Researcher: This site on the RlpA-like double-psi beta-barrel domain-containing protein, from an unclassified Streptomyces, mixes a tryptophan, exposed backbone and charges of both signs. How can a minibinder cover the nonpolar surface while satisfying the polar groups?

The target sequence is MHHGKATFYTDAGTGACGKPLDAATQRIVAVAQKWWTTANPNRDPLCHTKVRVTYRGRSITVPVRDKCWGCAPNAIDLGAPAFAKLGNPAQGVLKGVKWKFVR

The starting binder is DLRALVRRGRRDPAGSPEEIVRTLAPLSVEHLERLGRRLVERGLVNEPQAEDAVRHLQAVRAGRPVHIPHTIAEVAFNMLRALAEE

This is the structural model for those sequences.
């Protein structure tokens, strides 16, 4: 179980897993560079992994689809729709999020 | 001083993506494309990722605000490493 912050992003393009993504419309997550184990993330085991995120009694499970180059180790960056399931987008940052990798 | 920037990016990826982009953006499109092809040949990125990075760097050179998508920062760092090897 990890404790950190959650933010959101809205980028569209070719994500770290080598496939098209659109963070503005998809429930996905980018996790910090620390967690990735391959030089080319396209085939990283994380690309078949999900994150369960809990904030103030609300939980979602979203697939890992991107690498957050600038995130602190326990920070996560959620696609905007995923963030909105946990808290008000106007907050910009949810402090005290709990999360873990799941299948 | 490219090697110093590479070392900083390796040690603290969160702290330097803008500096990396500012260093690469002045390069010609031909040079950027050559670096991108090198990364694809090395199996570090795929062609769409390299193309996205070149497009982003050209936009920065043209004066667009710097927003660095997650995959651009890593591709740009690898392009910087390739440049430092020249």
């Amino acid at each position: 179980m990890h404790h950190g912050k959650a933010t959101f992003y809205t980028d569209a393009g070719t994500g770290a897993c080598g496939k098209p993504l659109d963070a503005a419309t998809q429930r996905i997550v980018a996790v910090a560079q620390k967690w990735w184990t391959t030089a080319n993330p396209n085939r990283d085991p994380l690309c078949h992994t999900k994150v369960r995120v809990t904030y103030r009694g609300r939980s979602i499970t979203v697939p890992v689809r991107d690498k957050c180059w600038g995130c602190a180790p326990n920070a996560i960056d959620l696609g905007a729709p995923a963030f909105a399931k946990l808290g008000n987008p106007a907050q910009g940052v949810l402090k005290g999020v709990k999360w873990k990798f799941v299948r | 001083d490219l090697r110093a920037l590479v070392r900083r990016g390796r040690r603290d990826p969160a702290g330097s993506p803008e500096e990396i982009v500012r260093t690469l953006a002045p390069l010609s499109v031909e040079h950027l494309e050559r670096l991108g092809r090198r990364l694809v040949e090395r199996g570090l990125v795929n062609e769409p990722q390299a193309e996205d990075a070149v497009r982003h760097l050209q936009a920065v050179r043209a004066g667009r605000p710097v927003h660095i998508p997650h995959t651009i920062a890593e591709v740009a760092f690898n392009m910087l490493r390739a440049l430092a090897e020249e």

Modeller: Every structure here, and every gain, loss or lack of change, is a computational estimate rather than a measurement. Each variant carries substitutions in the binder and is compared with the template, the best design so far.

Researcher: Take proline 13 to valine with phenylalanine 77 to glutamate. Both original residues rest on target Trp69, and Pro13 also touches Gln33 and hydrogen-bonds to Trp69 through backbone.

Modeller: The variant is inferior by the score. Val13 has no lasting contact, while Glu77 touches and hydrogen-bonds to Trp69. Binder Ala14 and Glu74 also lose packing there, so a polar bond probably cannot replace nonpolar cover.

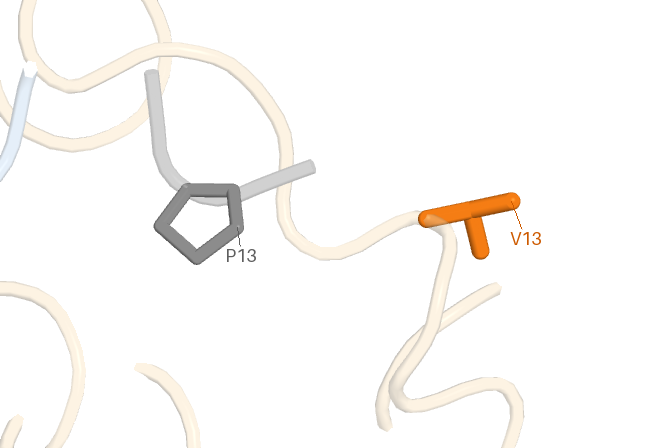
Proline 13 to valine, old binder overlaid on the new pose, with old side chains gray, new ones orange and target residues blue in close-ups, though none is near enough here. Here and below, any dashes link polar atoms that lie close in one sampled model; a bond that most other predictions lack is treated as absent in the text.

Researcher: What about proline 69 to arginine with glutamate 74 to valine? Pro69 lies against target Asp11, while Glu74 touches target Trp69 and forms a salt bridge with Lys67.

Modeller: This is predicted to be strongly deleterious, with no reliable binding mode. Losing proline's rigidity or placing a beta-branched valine in a helix could be responsible.

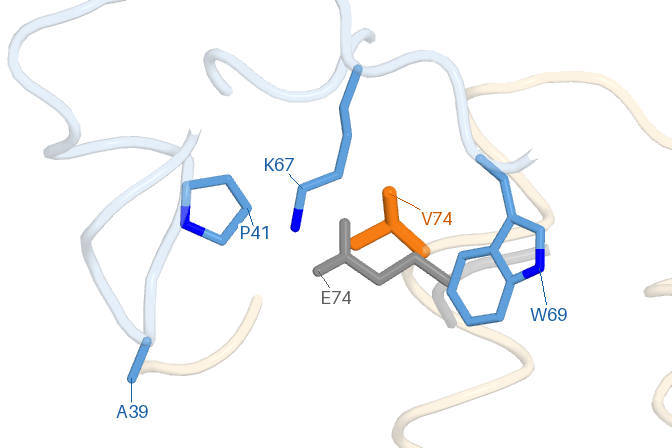
Glutamate 74 to valine, with target Pro41, Lys67 and Trp69.

Researcher: And glycine 43 to aspartate with glutamine 49 to aspartate? Gly43 makes a backbone hydrogen bond to target Asn40. Gln49 touches target Thr14 and hydrogen-bonds to Asn42 and the Gly15 backbone.

Modeller: It is far inferior by the score, and its placement is uncertain. Asp49 is shorter than glutamine and cannot donate side-chain hydrogen bonds, which may matter, but the pair leaves the cause open.

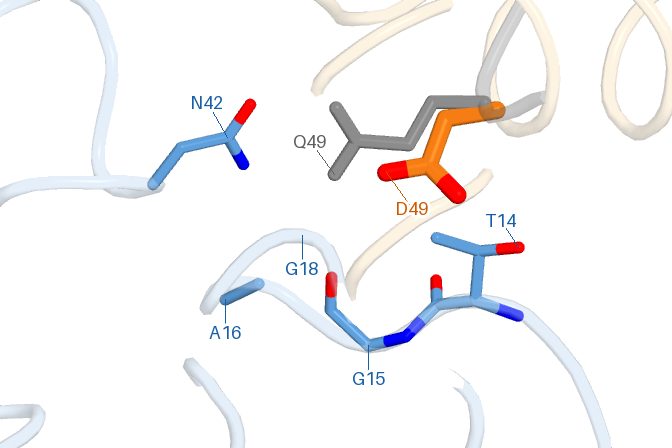
Glutamine 49 to aspartate, overlaid on the template pose, with target Thr14, Gly15 and Asn42.

Researcher: Consider alanine 14 to proline with histidine 70 to leucine. Ala14 touches target Gly70. His70 sits against target Tyr9, Asp66, Lys67 and Cys68, hydrogen-bonding to Asp77.

Modeller: The prediction is strongly deleterious, without a dependable pose. Leucine cannot supply the histidine's hydrogen bond, and proline may strain its helix.

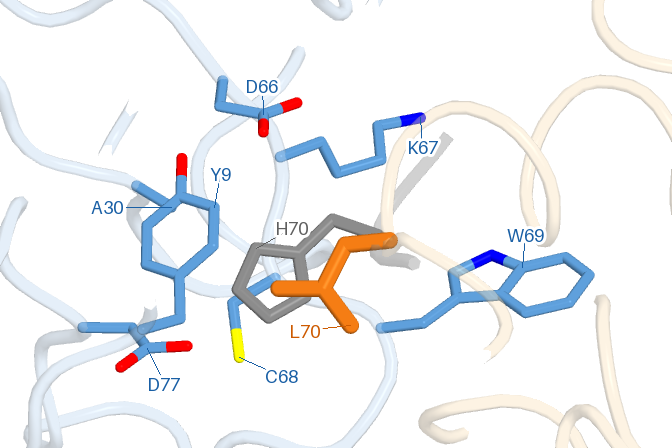
Histidine 70 to leucine, with target Tyr9, Asp66, Lys67, Cys68 and Asp77.

Researcher: How about histidine 67 to glutamine with alanine 73 to glycine? His67 hydrogen-bonds to target Asp11, and Ala73 meets Trp69.

Modeller: The pair is predicted to be neutral, so the template stays. Gln67 has no persistent partner and Gly73 only grazes Trp69, but binder Ile20 now reaches that ring, perhaps compensating.

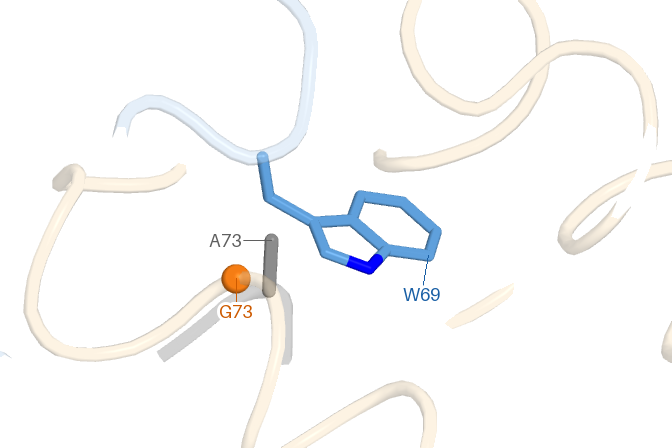
Alanine 73 to glycine, with target Trp69.

Researcher: Then threonine 71 to leucine with glutamate 74 to alanine? Thr71 touches target Thr14 and Gly15 and hydrogen-bonds to the Thr14 backbone. Glu74 contacts Lys67 and Trp69.

Modeller: By the score it is about level, and it is not kept. Leu71 rests on Thr14 and Ala74 on Trp69, while binder Gln49 gains a bond to the target's Ala16 backbone. The Lys67 salt bridge appears dispensable here.

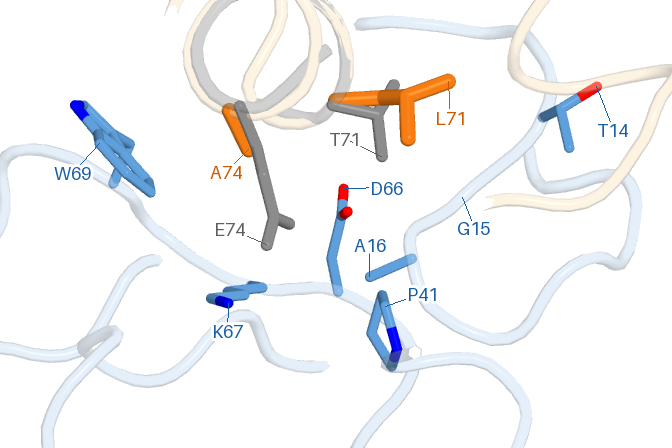
Threonine 71 to leucine and glutamate 74 to alanine, with target Thr14, Gly15, Lys67 and Trp69.

Researcher: What of alanine 14 to phenylalanine, beside target Gly70, with histidine 70 to proline, which removes the bond to target Asp77?

Modeller: That variant is far inferior by the score and has no trustworthy pose. Phenylalanine may crowd Gly70, and proline lacks histidine's polar ring.

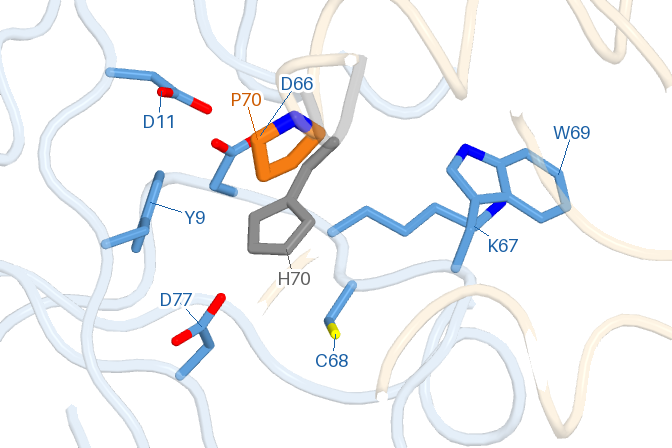
Histidine 70 to proline, with target Tyr9, Asp66, Cys68 and Asp77.

Researcher: Suppose we combine histidine 70 to arginine with glutamate 74 to lysine. Both original residues touch target Lys67.

Modeller: A strongly deleterious effect is predicted, with no convincing placement. Added positive charge may repel Lys67, and arginine may fit poorly where the compact ring sits.

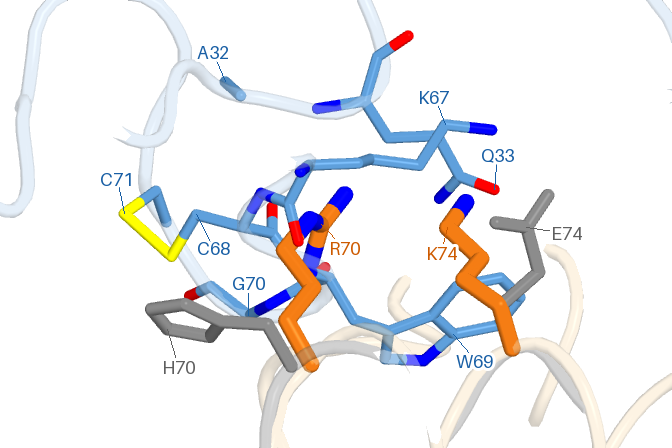
Histidine 70 to arginine and glutamate 74 to lysine, overlaid on the template pose, with target Lys67, Cys68 and Trp69.

Researcher: And proline 69 to asparagine, at target Asp11, with glutamate 74 to isoleucine, at target Lys67 and Trp69?

Modeller: It is inferior by the score, and the pose is unresolved. Since the Ala74 variant is neutral without the salt bridge, losing proline or adding beta-branching seems a likelier cause.

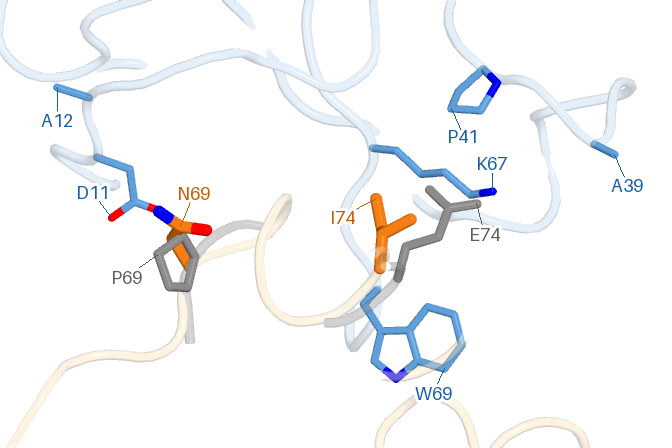
Proline 69 to asparagine and glutamate 74 to isoleucine, with target Asp11, Lys67 and Trp69.

Researcher: Take glycine 43 to aspartate with isoleucine 72 to threonine. Gly43 has its backbone bond to target Asn40, and Ile72 has no regular target contact.

Modeller: This is far superior by the score and becomes the template. Asp43 keeps the backbone bond, adds another hydrogen bond to Asn40 and forms a salt bridge with target Arg43. Thr72 stays off the interface, while binder Thr71 gains a bond to target Asp66. Charge pairing is a plausible explanation, though Thr72 may contribute. The result also casts suspicion on Asp49 in the earlier pair.

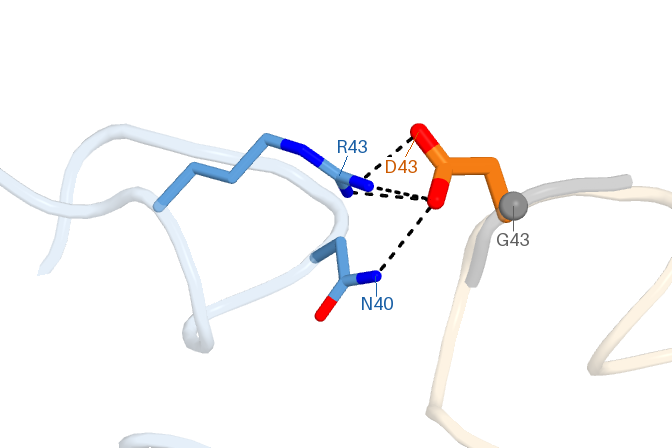
Glycine 43 to aspartate, with target Asn40 and Arg43.

Researcher: From there, what about aspartate 43 to glycine with asparagine 46 to serine? Asp43 engages target Asn40 and Arg43, and Asn46 hydrogen-bonds to the Gly18 backbone.

Modeller: The prediction is strongly deleterious, with no settled pose. Glycine cannot pair with Arg43, and serine may be too short to reach Gly18.

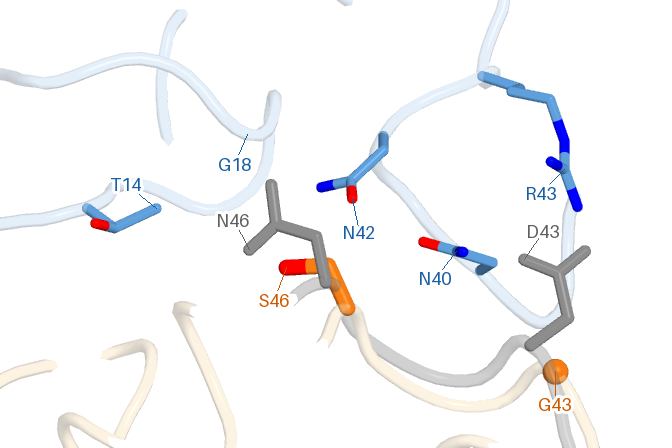
Aspartate 43 to glycine and asparagine 46 to serine, with target Gly18, Asn40 and Arg43.

Researcher: How does alanine 14 to isoleucine fare with phenylalanine 77 to tyrosine? The originals touch target Gly70 and Trp69, respectively.

Modeller: It is far inferior by the score. Tyr77 still meets Trp69, but Ile14 loses its contact and binder His70 stops packing against target Asp77. Position 14 may need a small residue, though the hydroxyl could also cost something.

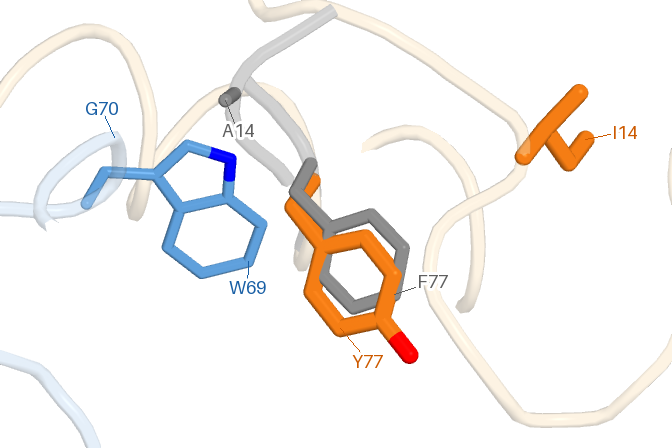
Alanine 14 to isoleucine and phenylalanine 77 to tyrosine, with target Trp69 and Gly70.

Researcher: And alanine 73 to serine with glutamate 74 to lysine? Both originals touch target Trp69, and Glu74 pairs with Lys67.

Modeller: These are predicted to be strongly deleterious together. Both still touch Trp69, but Lys74 sits near target Lys67. Repulsion would explain why lysine fares poorly where alanine is tolerated.

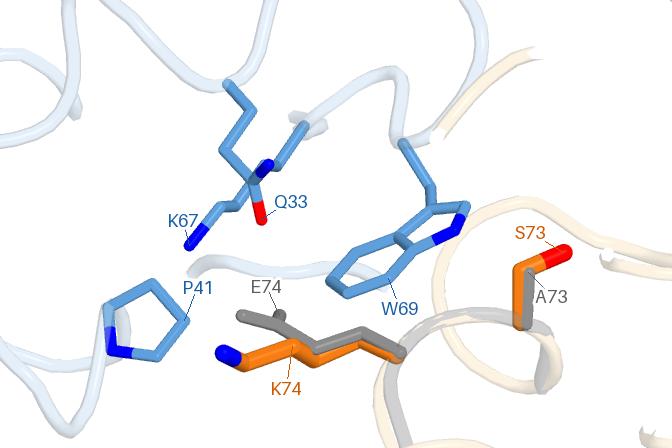
Alanine 73 to serine and glutamate 74 to lysine, with target Lys67 and Trp69.

Researcher: Consider aspartate 43 to glycine, at target Asn40 and Arg43, with alanine 73 to glycine, at Trp69.

Modeller: The score marks it as far inferior. Gly43 retains only the backbone bond to Asn40, and Gly73 hardly reaches Trp69. Because Gly73 is tolerated in an earlier pair, losing the aspartate is probably the larger cost.

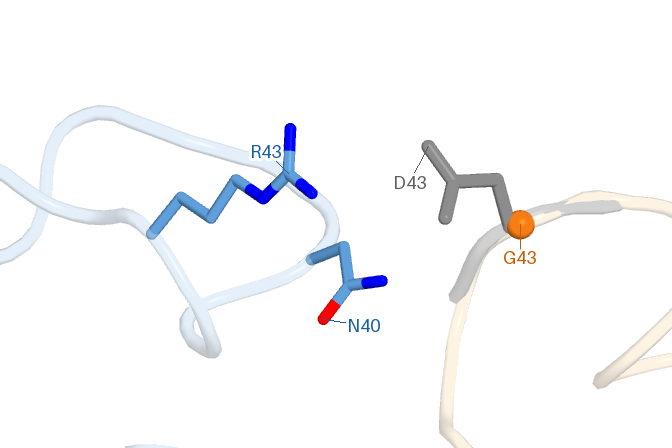
Aspartate 43 to glycine, with target Asn40 and Arg43.

Researcher: What about proline 17 to alanine with valine 45 to phenylalanine? In this template Pro17 only brushes target Trp69, and Val45 skims Asn40 and Asn42.

Modeller: The pair is predicted to be beneficial and becomes the template. Phe45 lies against target Pro41, while Ala17 stays marginal. Binder Ile20 gains contact with Trp69, and Gln49 bonds to the target's Ala16 backbone. Aromatic rings suit proline surfaces, which may explain the gain, although Ala17 could help.

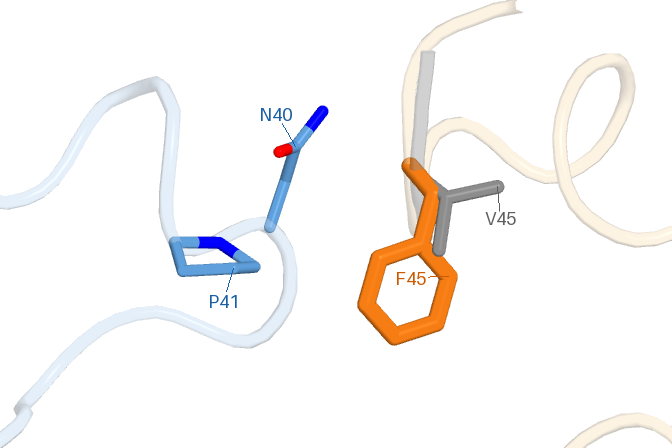
Valine 45 to phenylalanine, with target Asn40 and Pro41.

Researcher: Then glutamine 49 to arginine with threonine 71 to valine? Gln49 hydrogen-bonds to target Asn42 and the Gly15 and Ala16 backbone, and Thr71 to Asp66 and the Ala16 backbone.

Modeller: It is inferior by the score. Arg49 lies along target Thr14 to Ala16 and Val71 touches Gly13 and Thr14, but their hydrogen bonds are gone, and Phe45 leaves Pro41. With Leu71 tolerated earlier, losing the glutamine may matter more.

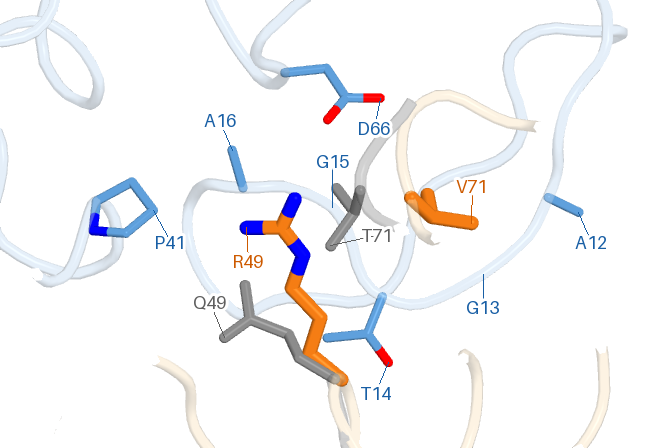
Glutamine 49 to arginine and threonine 71 to valine, with target Thr14, Gly15, Ala16 and Asp66.

Researcher: And phenylalanine 45 to valine with phenylalanine 77 to proline? These rings cover target Pro41 and Trp69, respectively.

Modeller: The variant is predicted to be strongly deleterious. Val45 merely skims Asn40 and Asn42, and Pro77 has no stable contact. Both aromatic contacts disappear, and proline probably disturbs the helix too.

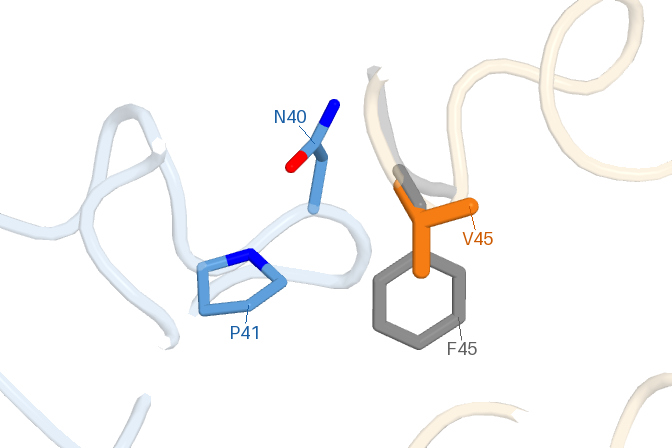
Phenylalanine 45 to valine, with target Asn40 and Pro41.

Researcher: Which design is best overall?

Modeller: The one carrying Ala17, Asp43, Phe45 and Thr72. It is far superior to the start by the score, with a confidently predicted interface.

Its sequence is DLRALVRRGRRDPAGSAEEIVRTLAPLSVEHLERLGRRLVERDLFNEPQAEDAVRHLQAVRAGRPVHIPHTTAEVAFNMLRALAEE

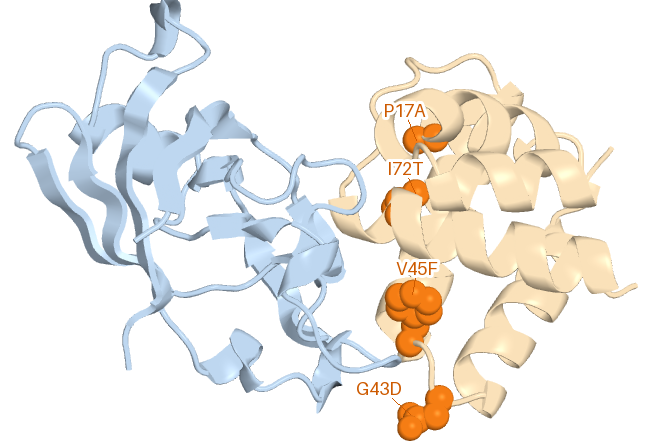
The final complex, with the target pale blue, the binder pale orange and substituted side chains as orange spheres.

Researcher: What does this target want from a binder?

Modeller: The predictions favor an aspartate at binder position 43 for target Asn40 and Arg43, an aromatic ring at 45 against Pro41, and nonpolar cover of Trp69 by binder Pro13, Ile20 and Phe77. They favor keeping Asn46 and Gln49 as hydrogen-bond partners for target backbone, His70 against target Tyr9 and Asp77, Pro69 beside Asp11, and a small residue at 14. Positions 67, 71 and 73 seem more forgiving. They disfavor positive charge near target Lys67, beta-branching at binder position 74, and new prolines in the contacting helices. Because every substitution comes in a pair, each single-position preference remains an inference.